Researcher: The target is the molybdopterin synthase sulfur carrier subunit from Gammaproteobacteria, possibly one domain of it. The binder is a nanobody, and both chains are numbered sequentially.
Target sequence: MKANQIHIRFFASLREAVGCAELVQPLSEACQAADLLTMLANRKELAAVDFAERNLLVAINQQLAGWQDWVTPGDEVAFFPPVTGG
Starting nanobody: QVQLQESGGGLVQAGGSLRLSCAASGTTSTDYSSGWYRQAPGKQREWVAGISSSGRTKYADFVKGRFTISRDNAKNTVFLQMNSLKPEDTAVYYCNRRDYGPFSPEPPWGKGTQVTVSS

Here is the predicted structure of the unmutated complex.
């Protein structure tokens, strides 16, 4: 059985805004990467991080992904701004 | 409005196969992901399989290689090939479709198609 959680990593200016390099998000069944970001934005401890106003990318298990890509319990998901200016 | 129509369900004996279809109308976009879900009487709807706009697939653990999700963009249709069916697979199967990014409204559901697997 896969764990009922997702391991999340933050990089670059998003990492600085969040204030930590990683955290655990409870997840008992699949969602899409976009749903995961919405879940993070609703966490009380992340209320000061305005995810909706940031230009972000997502990777799933170390591969660049789209916002409609599926995330399952046990995955590792990274959020980060574009590397080159944008 | 985008409308989804599931089809291909039916009655089948354990060990049999069915192929479900999820046809979309009211859109021409191919930049979407789709998922299959199922709901047995008295239970919560559960995710079965998903396919992204790039064609990447994922499956719930209970699938164990028995089901295959695929898409045909020309037909605007997503499929679920179900092999080695078990009585536990008996449920109404639903598809959904998501064309949007973060903070978007939830996608619509189809009406569902009944799959009944007899022992």
């Amino acid at each position: 059985m896969k764990a009922n959680q997702i391991h999340i990593r933050f990089f670059a200016s998003l990492r600085e805004a969040v204030g930590c390099a990683e955290l655990v998000q409870p997840l008992s069944e699949a969602c899409q990467a976009a749903d995961l970001l919405t879940m993070l934005a609703n966490r009380k401890e992340l209320a000061a991080v305005d995810f909706a106003e940031r230009n972000l990318l997502v990777a799933i298990n170390q591969q660049l992904a789209g916002w409609q890509d599926w995330v399952t319990p046990g995955d590792e998901v990274a959020f980060f701004p574009p590397v080159t200016g944008g | 409005q985008v409308q989804l129509q599931e089809s291909g369900g039916g009655l089948v004996q354990a060990g049999g196969s069915l192929r479900l279809s999820c046809a979309a109308s009211g859109t021409t976009s191919t930049d979407y992901s789709s998922g299959w879900y199922r709901q047995a009487p008295g239970k919560q709807r559960e995710w079965v399989a998903g396919i992204s706009s790039s064609g990447r697939t994922k499956y719930a653990d209970f699938v164990k290689g028995r089901f295959t999700i695929s898409r045909d963009n020309a037909k605007n249709t997503v499929f679920l090939q179900m092999n080695s069916l078990k009585p536990e697979d008996t449920a109404v199967y639903y598809c959904n479709r998501r064309d949007y990014g973060p903070f978007s409204p939830e996608p619509p559901w189809g009406k569902g198609t009944q799959v009944t697997v007899s022992s």
Where does the starting design sit?

Modeller: Mostly on a polar stretch of the target, from L64 to D75, with Q32 and D35 close by. CDR1 and CDR2 cover Q68, D69, W70, T72 and D75. CDR3 reaches Q32 and D35, and its F103 lies in a greasy patch of L37, T38, A41, F51 and A52. All of this, structures and binding outcomes alike, is computed; none of it has been measured.

Researcher: What happens to binding when the mutant carries K58->L in CDR2 and F103->E in CDR3?

Modeller: Predicted binding deteriorates, by a large margin, so the starting design remains the best design so far. There, K58 forms a salt bridge with target D75, bonds to the backbone of W70 and rests on W70 and T72. The model cannot place the mutant reliably, so its new contacts are unknown. Leucine has no charge to offer D75, and glutamate puts a charge where F103 met greasy residues; either could plausibly hurt.

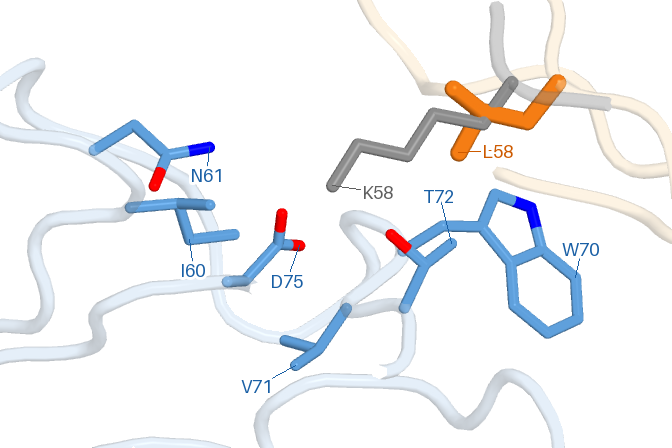
K58->L beside target residues W70, T72 and D75, with the old side chain gray, the new one orange and the target blue. Here and below, any dashes link polar atoms that lie close in one sampled model; the text goes by what most predictions agree on, which may be fewer bonds.

Researcher: True or false: with G50->N/S54->R, both in CDR2, the mutant no longer binds as well as the best design so far?

Modeller: True, by prediction, and the drop is large; the best design so far is kept. Binder G50 only grazes target W70, and S54 only grazes D69, so little direct contact is at stake. The mutant has no trustworthy placement. One possible reason is bulk: both new side chains are larger than the ones they replace.

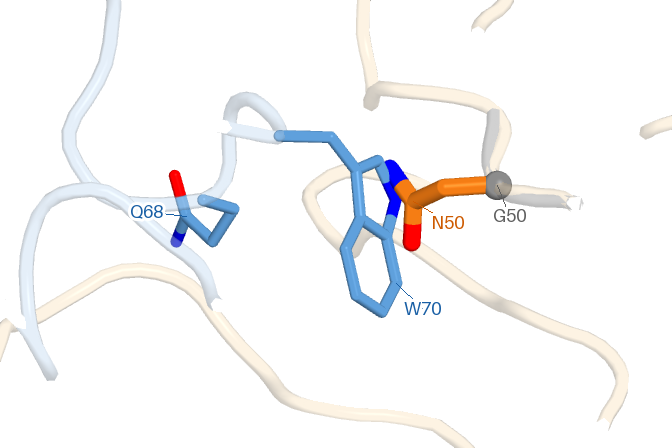
G50->N near target residues Q68 and W70, with the mutant laid onto the earlier design's pose.

Researcher: Tag the CDR1 mutant S33->D/S34->L: better, worse or tie?

Modeller: Worse, and far worse in the predictions, so nothing is carried forward. S33 hydrogen-bonds to target Q32 and to the backbone of Q68, and also touches Q68. S34 bonds to W70 through its own backbone. The mutant's interface is not resolved with any certainty. Both replacements are larger than serine, which may crowd this tight spot, but the pair can't be separated.

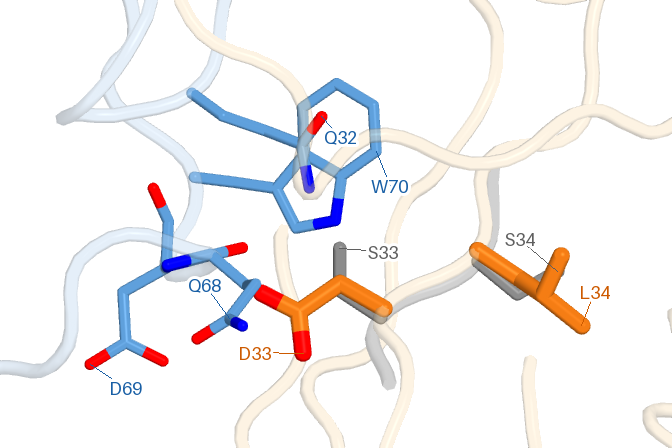
S33->D and S34->L near target residues Q32, Q68, D69 and W70, with the mutant laid onto the earlier design's pose.

Researcher: Would S33->N in CDR1 with P102->S in CDR3 cost the binder some of its binding, true or false?

Modeller: True; a large loss is predicted, and the best design so far stands. S33 has the Q32 and Q68 bonds just described, while P102 lies against target A34, L37 and W67. What replaces them is unclear, because the modelled complex is unreliable. Asparagine is polar but bigger than serine, and serine is less greasy than proline. Either swap might be responsible.

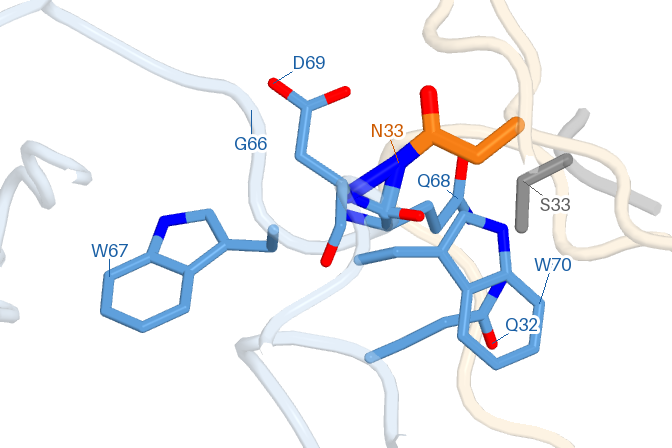
S33->N near target residues Q32, Q68, D69 and W70.

Researcher: What happens to binding with S33->E in CDR1 and S52->Y in CDR2?

Modeller: It probably deteriorates, again by a lot, so the mutant is dropped. S52 hydrogen-bonds to target D69 and rests on it; S33 holds Q32 and Q68. Neither new side chain can be positioned with confidence. Both are much bulkier than serine, a likely difficulty where the original residues sit close to the target.

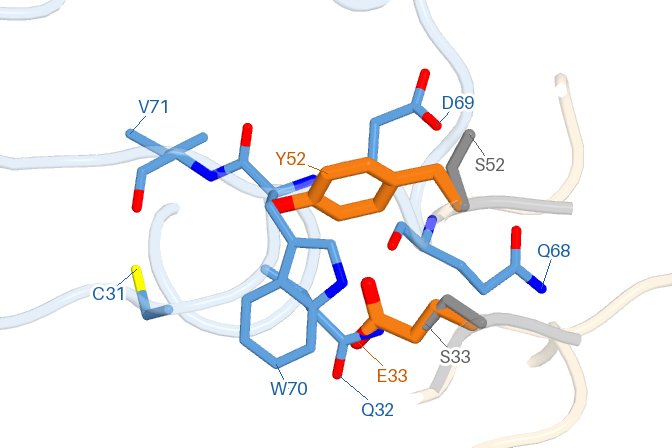
S52->Y and S33->E near target residues Q32, Q68, D69 and W70, with the mutant laid onto the earlier design's pose.

Researcher: Now CDR3 alone, G101->L/F103->Y. True or false: the mutant no longer binds as well as the best design so far?

Modeller: False; it is predicted to bind better, and it becomes the best design so far. Yet F103 loses its greasy patch, and neither L101 nor Y103 keeps a steady contact with the target. P102 also lets go of A34, L37 and W67. In return, I51 gains a backbone hydrogen bond to W70, and D61 now touches K2. Those gains are modest, so the contacts don't fully explain the result.

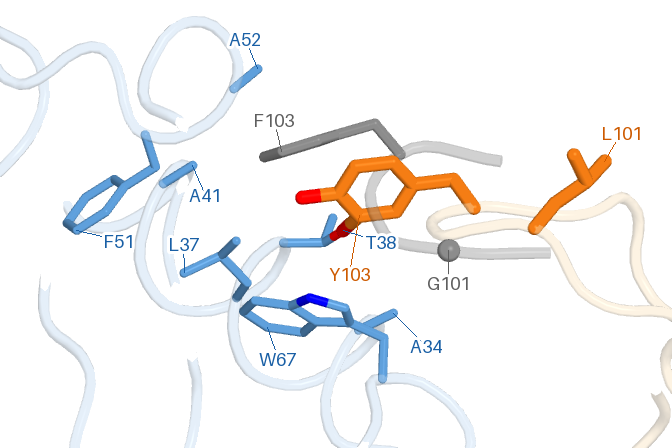
F103->Y and G101->L near target residues A34, L37, T38, A41, F51, A52 and W67.

Researcher: Tag L101->H/Y103->N, at the same two CDR3 positions: better, worse or tie?

Modeller: Worse, by a plain margin in the predictions, so L101 and Y103 stay. Neither position has a steady target contact before or after the swaps. The contacts therefore give no reason for the loss, and the two changes can't be told apart.

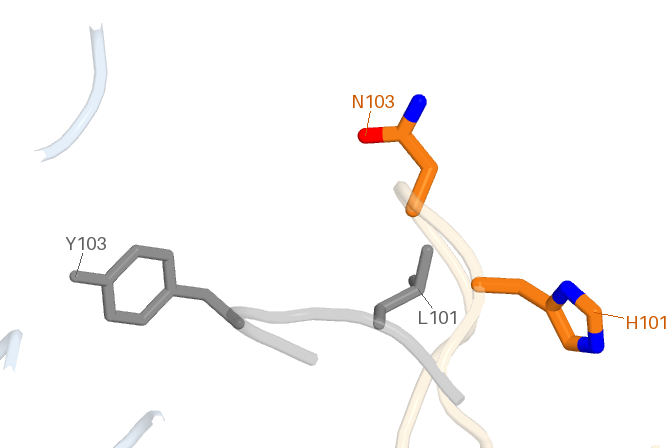
Y103->N and L101->H, with the old binder laid onto the new pose and no target residue close enough to be drawn.

Researcher: Would R56->K/K58->Q, both in CDR2, cost the binder some binding, true or false?

Modeller: True; the predicted loss is large, and the best design so far is unchanged. R56 pairs with target D69 and hydrogen-bonds to the backbone of L64. K58 pairs with D75, bonds to T72 and lies on W70 and T72. The mutant's own contacts can't be read with confidence. Glutamine is neutral, so the D75 salt bridge can't form, a probable part of the cost. Lysine keeps the charge at 56, so its share is uncertain.

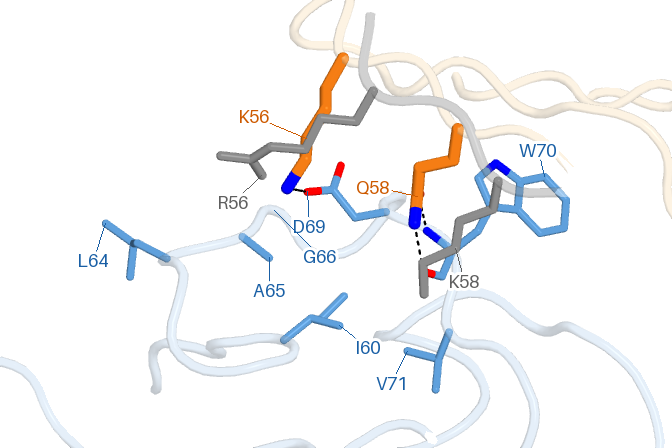
K58->Q and R56->K near target residues L64, D69 and W70.

Researcher: What happens to binding with S33->T in CDR1 and K58->Y in CDR2?

Modeller: It is expected to deteriorate sharply, and the mutant is set aside. S33 bonds to target Q32 with its side chain and to Q68 with its backbone, while K58 holds W70, T72 and D75. The model offers no dependable interface for the mutant. Threonine is a mild change, though slightly larger. Tyrosine could still meet W70 but can't supply the positive charge facing D75, which is the likelier problem.

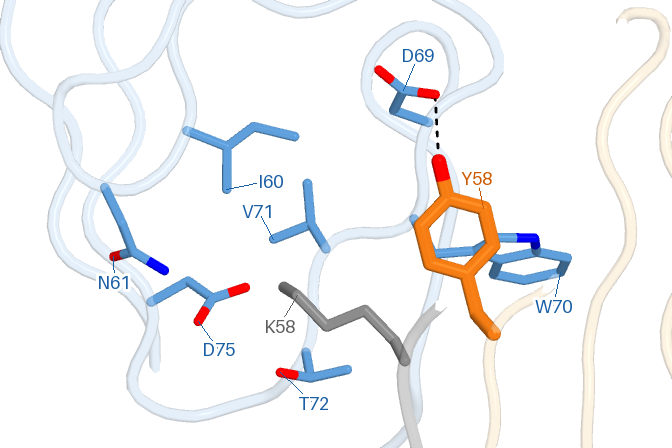
K58->Y near target residues W70, T72 and D75.

Researcher: True or false: with G50->E/R56->K in CDR2, the mutant no longer binds as well as the best design so far?

Modeller: True, it is predicted to bind far less well, so neither swap is kept. G50 makes only slight contact with target W70; R56 holds D69 and the backbone of L64. The mutant can't be docked convincingly. Glutamate adds both size and negative charge in a region that already contains D69, a plausible source of trouble. R56->K comes with a partner again, so its effect remains unisolated.

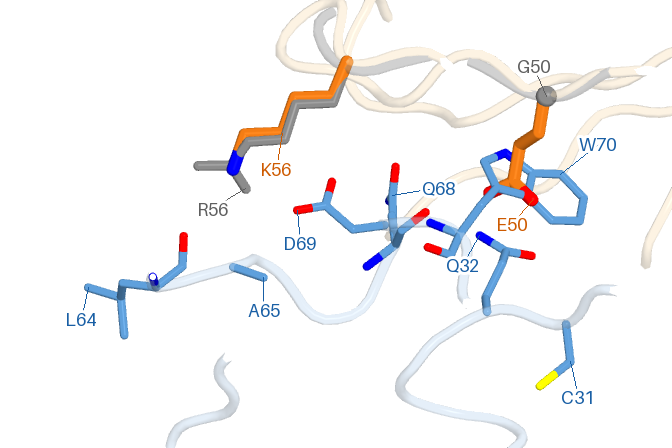
R56->K and G50->E near target residues L64, Q68, D69 and W70, with the mutant laid onto the earlier design's pose.

Researcher: Tag K58->N in CDR2 with Y103->G in CDR3: better, worse or tie?

Modeller: Worse, by a wide predicted margin; the best design so far holds. K58 has its salt bridge with target D75 and its contacts with W70 and T72, whereas Y103 has no steady contact to lose. The mutant's placement is too uncertain to show what replaces them. Asparagine is shorter than lysine and uncharged, which probably matters opposite D75.

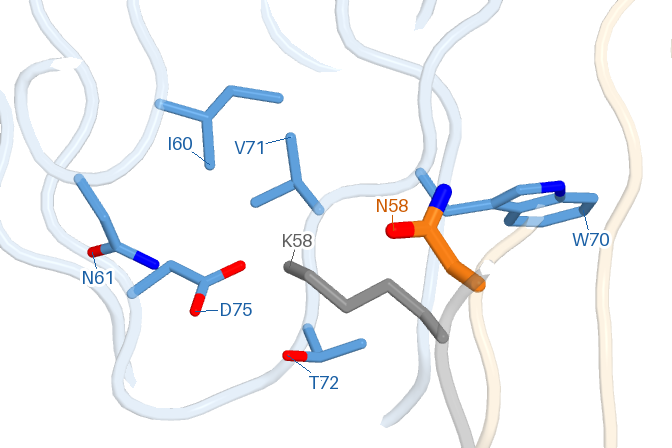
K58->N near target residues W70, T72 and D75.

Researcher: Would S33->K in CDR1 with S52->E in CDR2 cost the binder some binding, true or false?

Modeller: True; much of it is predicted to go, and the mutant is rejected. S33 bonds to target Q32 and Q68, and S52 bonds to D69. No reliable contacts emerge for the replacements. Glutamate would bring a negative charge towards the negative D69, a likely clash of charge, while lysine is far larger than the serine it replaces.

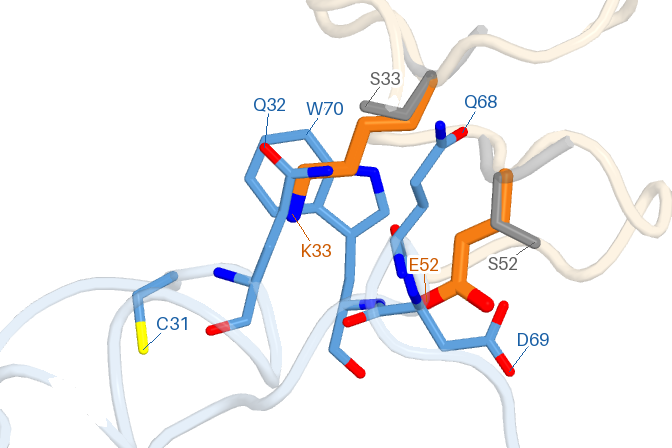
S33->K and S52->E near target residues Q32, Q68, D69 and W70, with the mutant laid onto the earlier design's pose.

Researcher: What happens to binding with S53->N/K58->R in CDR2?

Modeller: It probably improves, and this mutant becomes the best design so far. N53 keeps the hydrogen bond S53 made to target Q68 and now also rests on it. R58 keeps the D75 salt bridge, the T72 bond and the contact with W70 and T72, and adds a bond to the backbone of W70. W47 gains a backbone bond to E29, though R56 loses its bond to L64. Arginine likely suits this spot because it stays positive, but N53 may share the credit.

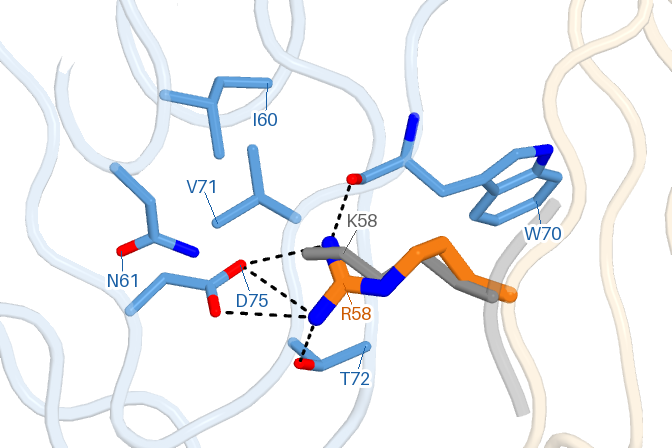
K58->R near target residues W70, T72 and D75.

Researcher: True or false: with D31->T in CDR1 and G50->V in CDR2, the mutant no longer binds as well as the best design so far?

Modeller: True, and the predicted fall is large, so D31 and G50 remain. D31 brushes target Q68 and G50 brushes W70; neither is a major contact. The computed complex is too doubtful to show the new arrangement. Valine is bulkier than glycine, and room at 50 may be limited, but D31->T could contribute too.

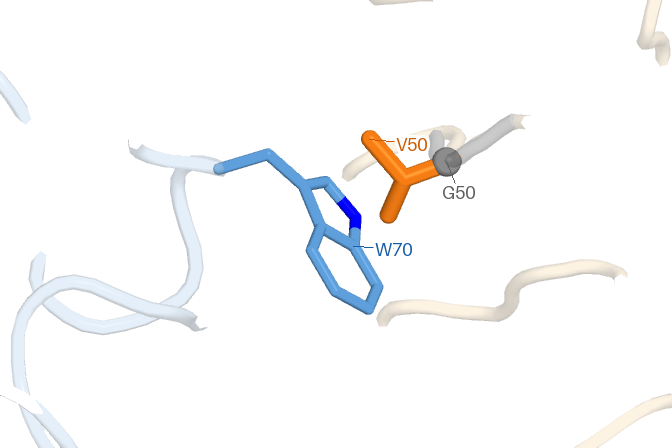
G50->V near target residue W70, with the mutant laid onto the earlier design's pose.

Researcher: Tag Y100->R/P102->S, both in CDR3: better, worse or tie?

Modeller: Better, by prediction, and it becomes the best design so far. R100 lies against target Q68 just as Y100 did, and position 102 has no steady contact before or after. The gains are elsewhere: S33 hydrogen-bonds to Q68, R56 regains the backbone of L64, and Y103 now bonds to D35. These extra polar contacts may explain the improvement, but not which swap brings it.

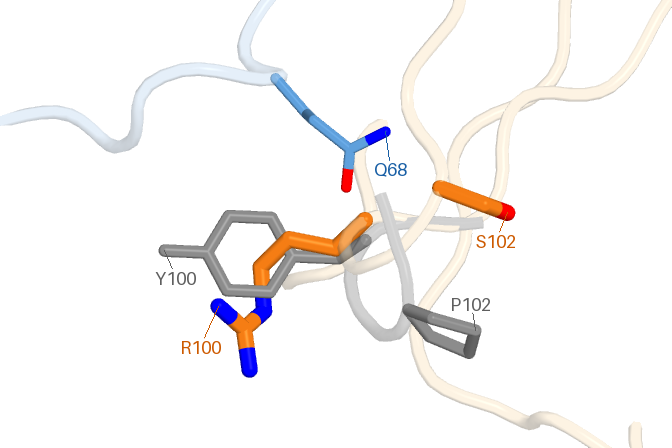
Y100->R and P102->S near target residue Q68.

Researcher: Would S52->N in CDR2 with Y103->N in CDR3 cost the binder some binding, true or false?

Modeller: True; a plain loss is predicted, and the best design so far stays. N52 keeps the hydrogen bond to target D69 and touches both Q68 and D69. Y103, however, had bonded to Q32 and D35 and rested on A34, D35 and Q68; N103 has no steady contact. W47 also loses E29. The smaller, non-aromatic side chain at 103 is the likelier weakness, though the pair isn't separated.

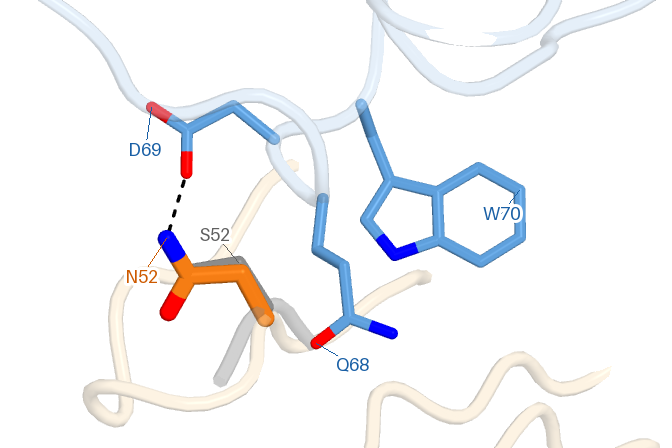
S52->N near target residues Q68, D69 and W70.

Researcher: What happens to binding with R58->V in CDR2 and R100->L in CDR3?

Modeller: It is predicted to deteriorate badly, so both arginines stay. R58 pairs with target D75, bonds to T72 and the backbone of W70, and covers W70 and T72. R100 rests on Q68. The mutant yields no interface worth reading. Valine is short and uncharged, so it can't replace the D75 salt bridge, a probable reason for much of the loss.

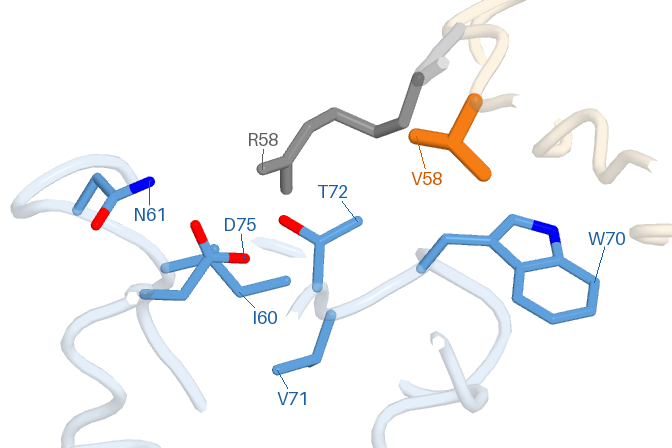
R58->V near target residues W70, T72 and D75.

Researcher: True or false: with G50->F/I51->V in CDR2, the mutant no longer binds as well as the best design so far?

Modeller: True, far less well in the predictions, and neither swap is adopted. G50 touches target W70 only lightly, and I51 bonds to W70 through its backbone. The mutant's pose can't be trusted. Phenylalanine is a very large replacement for glycine, so crowding is a fair inference; I51->V is a milder change.

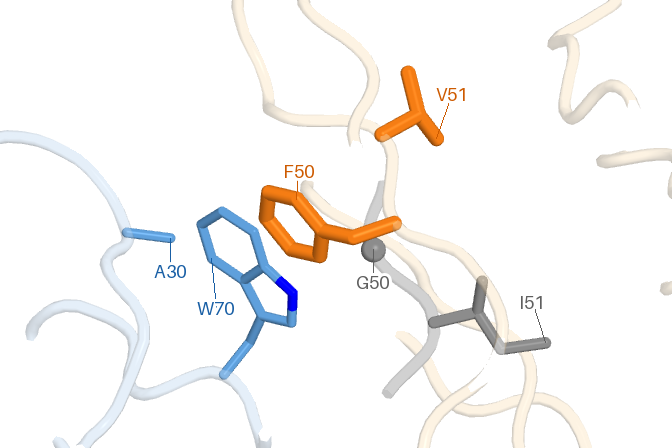
G50->F and I51->V near target residues A30 and W70.

Researcher: Which design finishes as the best?

Modeller: The one carrying G101->L/F103->Y, S53->N/K58->R and Y100->R/P102->S. It is predicted to bind far better than the start, with a confidently modelled interface.
Final nanobody: QVQLQESGGGLVQAGGSLRLSCAASGTTSTDYSSGWYRQAPGKQREWVAGISNSGRTRYADFVKGRFTISRDNAKNTVFLQMNSLKPEDTAVYYCNRRDRLSYSPEPPWGKGTQVTVSS

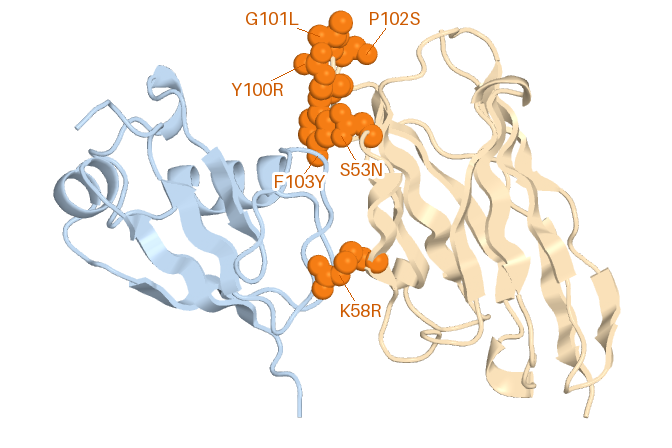
The whole final complex, with the target pale blue, the binder pale orange and the side chains that differ from the start as orange spheres.

Researcher: So what does this target want from a binder?

Modeller: The predictions favor positive charge facing its acidic residues. At binder position 58, lysine and arginine both serve D75, while mutants with leucine, glutamine, tyrosine, asparagine or valine there all fall far behind. R56 pairs with D69, and both mutants with lysine there do badly, always alongside another swap. R98 pairs with D35 and bonds to Q32, but is never varied.

Small polar side chains suit Q32, Q68 and D69. S33 is best left alone: every mutant with a larger residue there does much worse, though never as a single swap. At 52, serine is favored; tyrosine and glutamate appear in far worse mutants, asparagine in a less severe loss. N53 works well against Q68.

Keep G50, since all four mutants that add a side chain there fare far worse, again with partners. W47 covers A30, W70 and T72, and D61 pairs with K2; neither is tested. In CDR3, R100 rests on Q68, and Y103 reaches Q32 and D35; mutants with asparagine or glycine at 103 lose ground. P102->S appears in one poor mutant and one improved one, so its effect depends on its company.

What to avoid, then, is losing the charge at 58, adding bulk at 33 or 50, and placing an acid at 52 beside D69.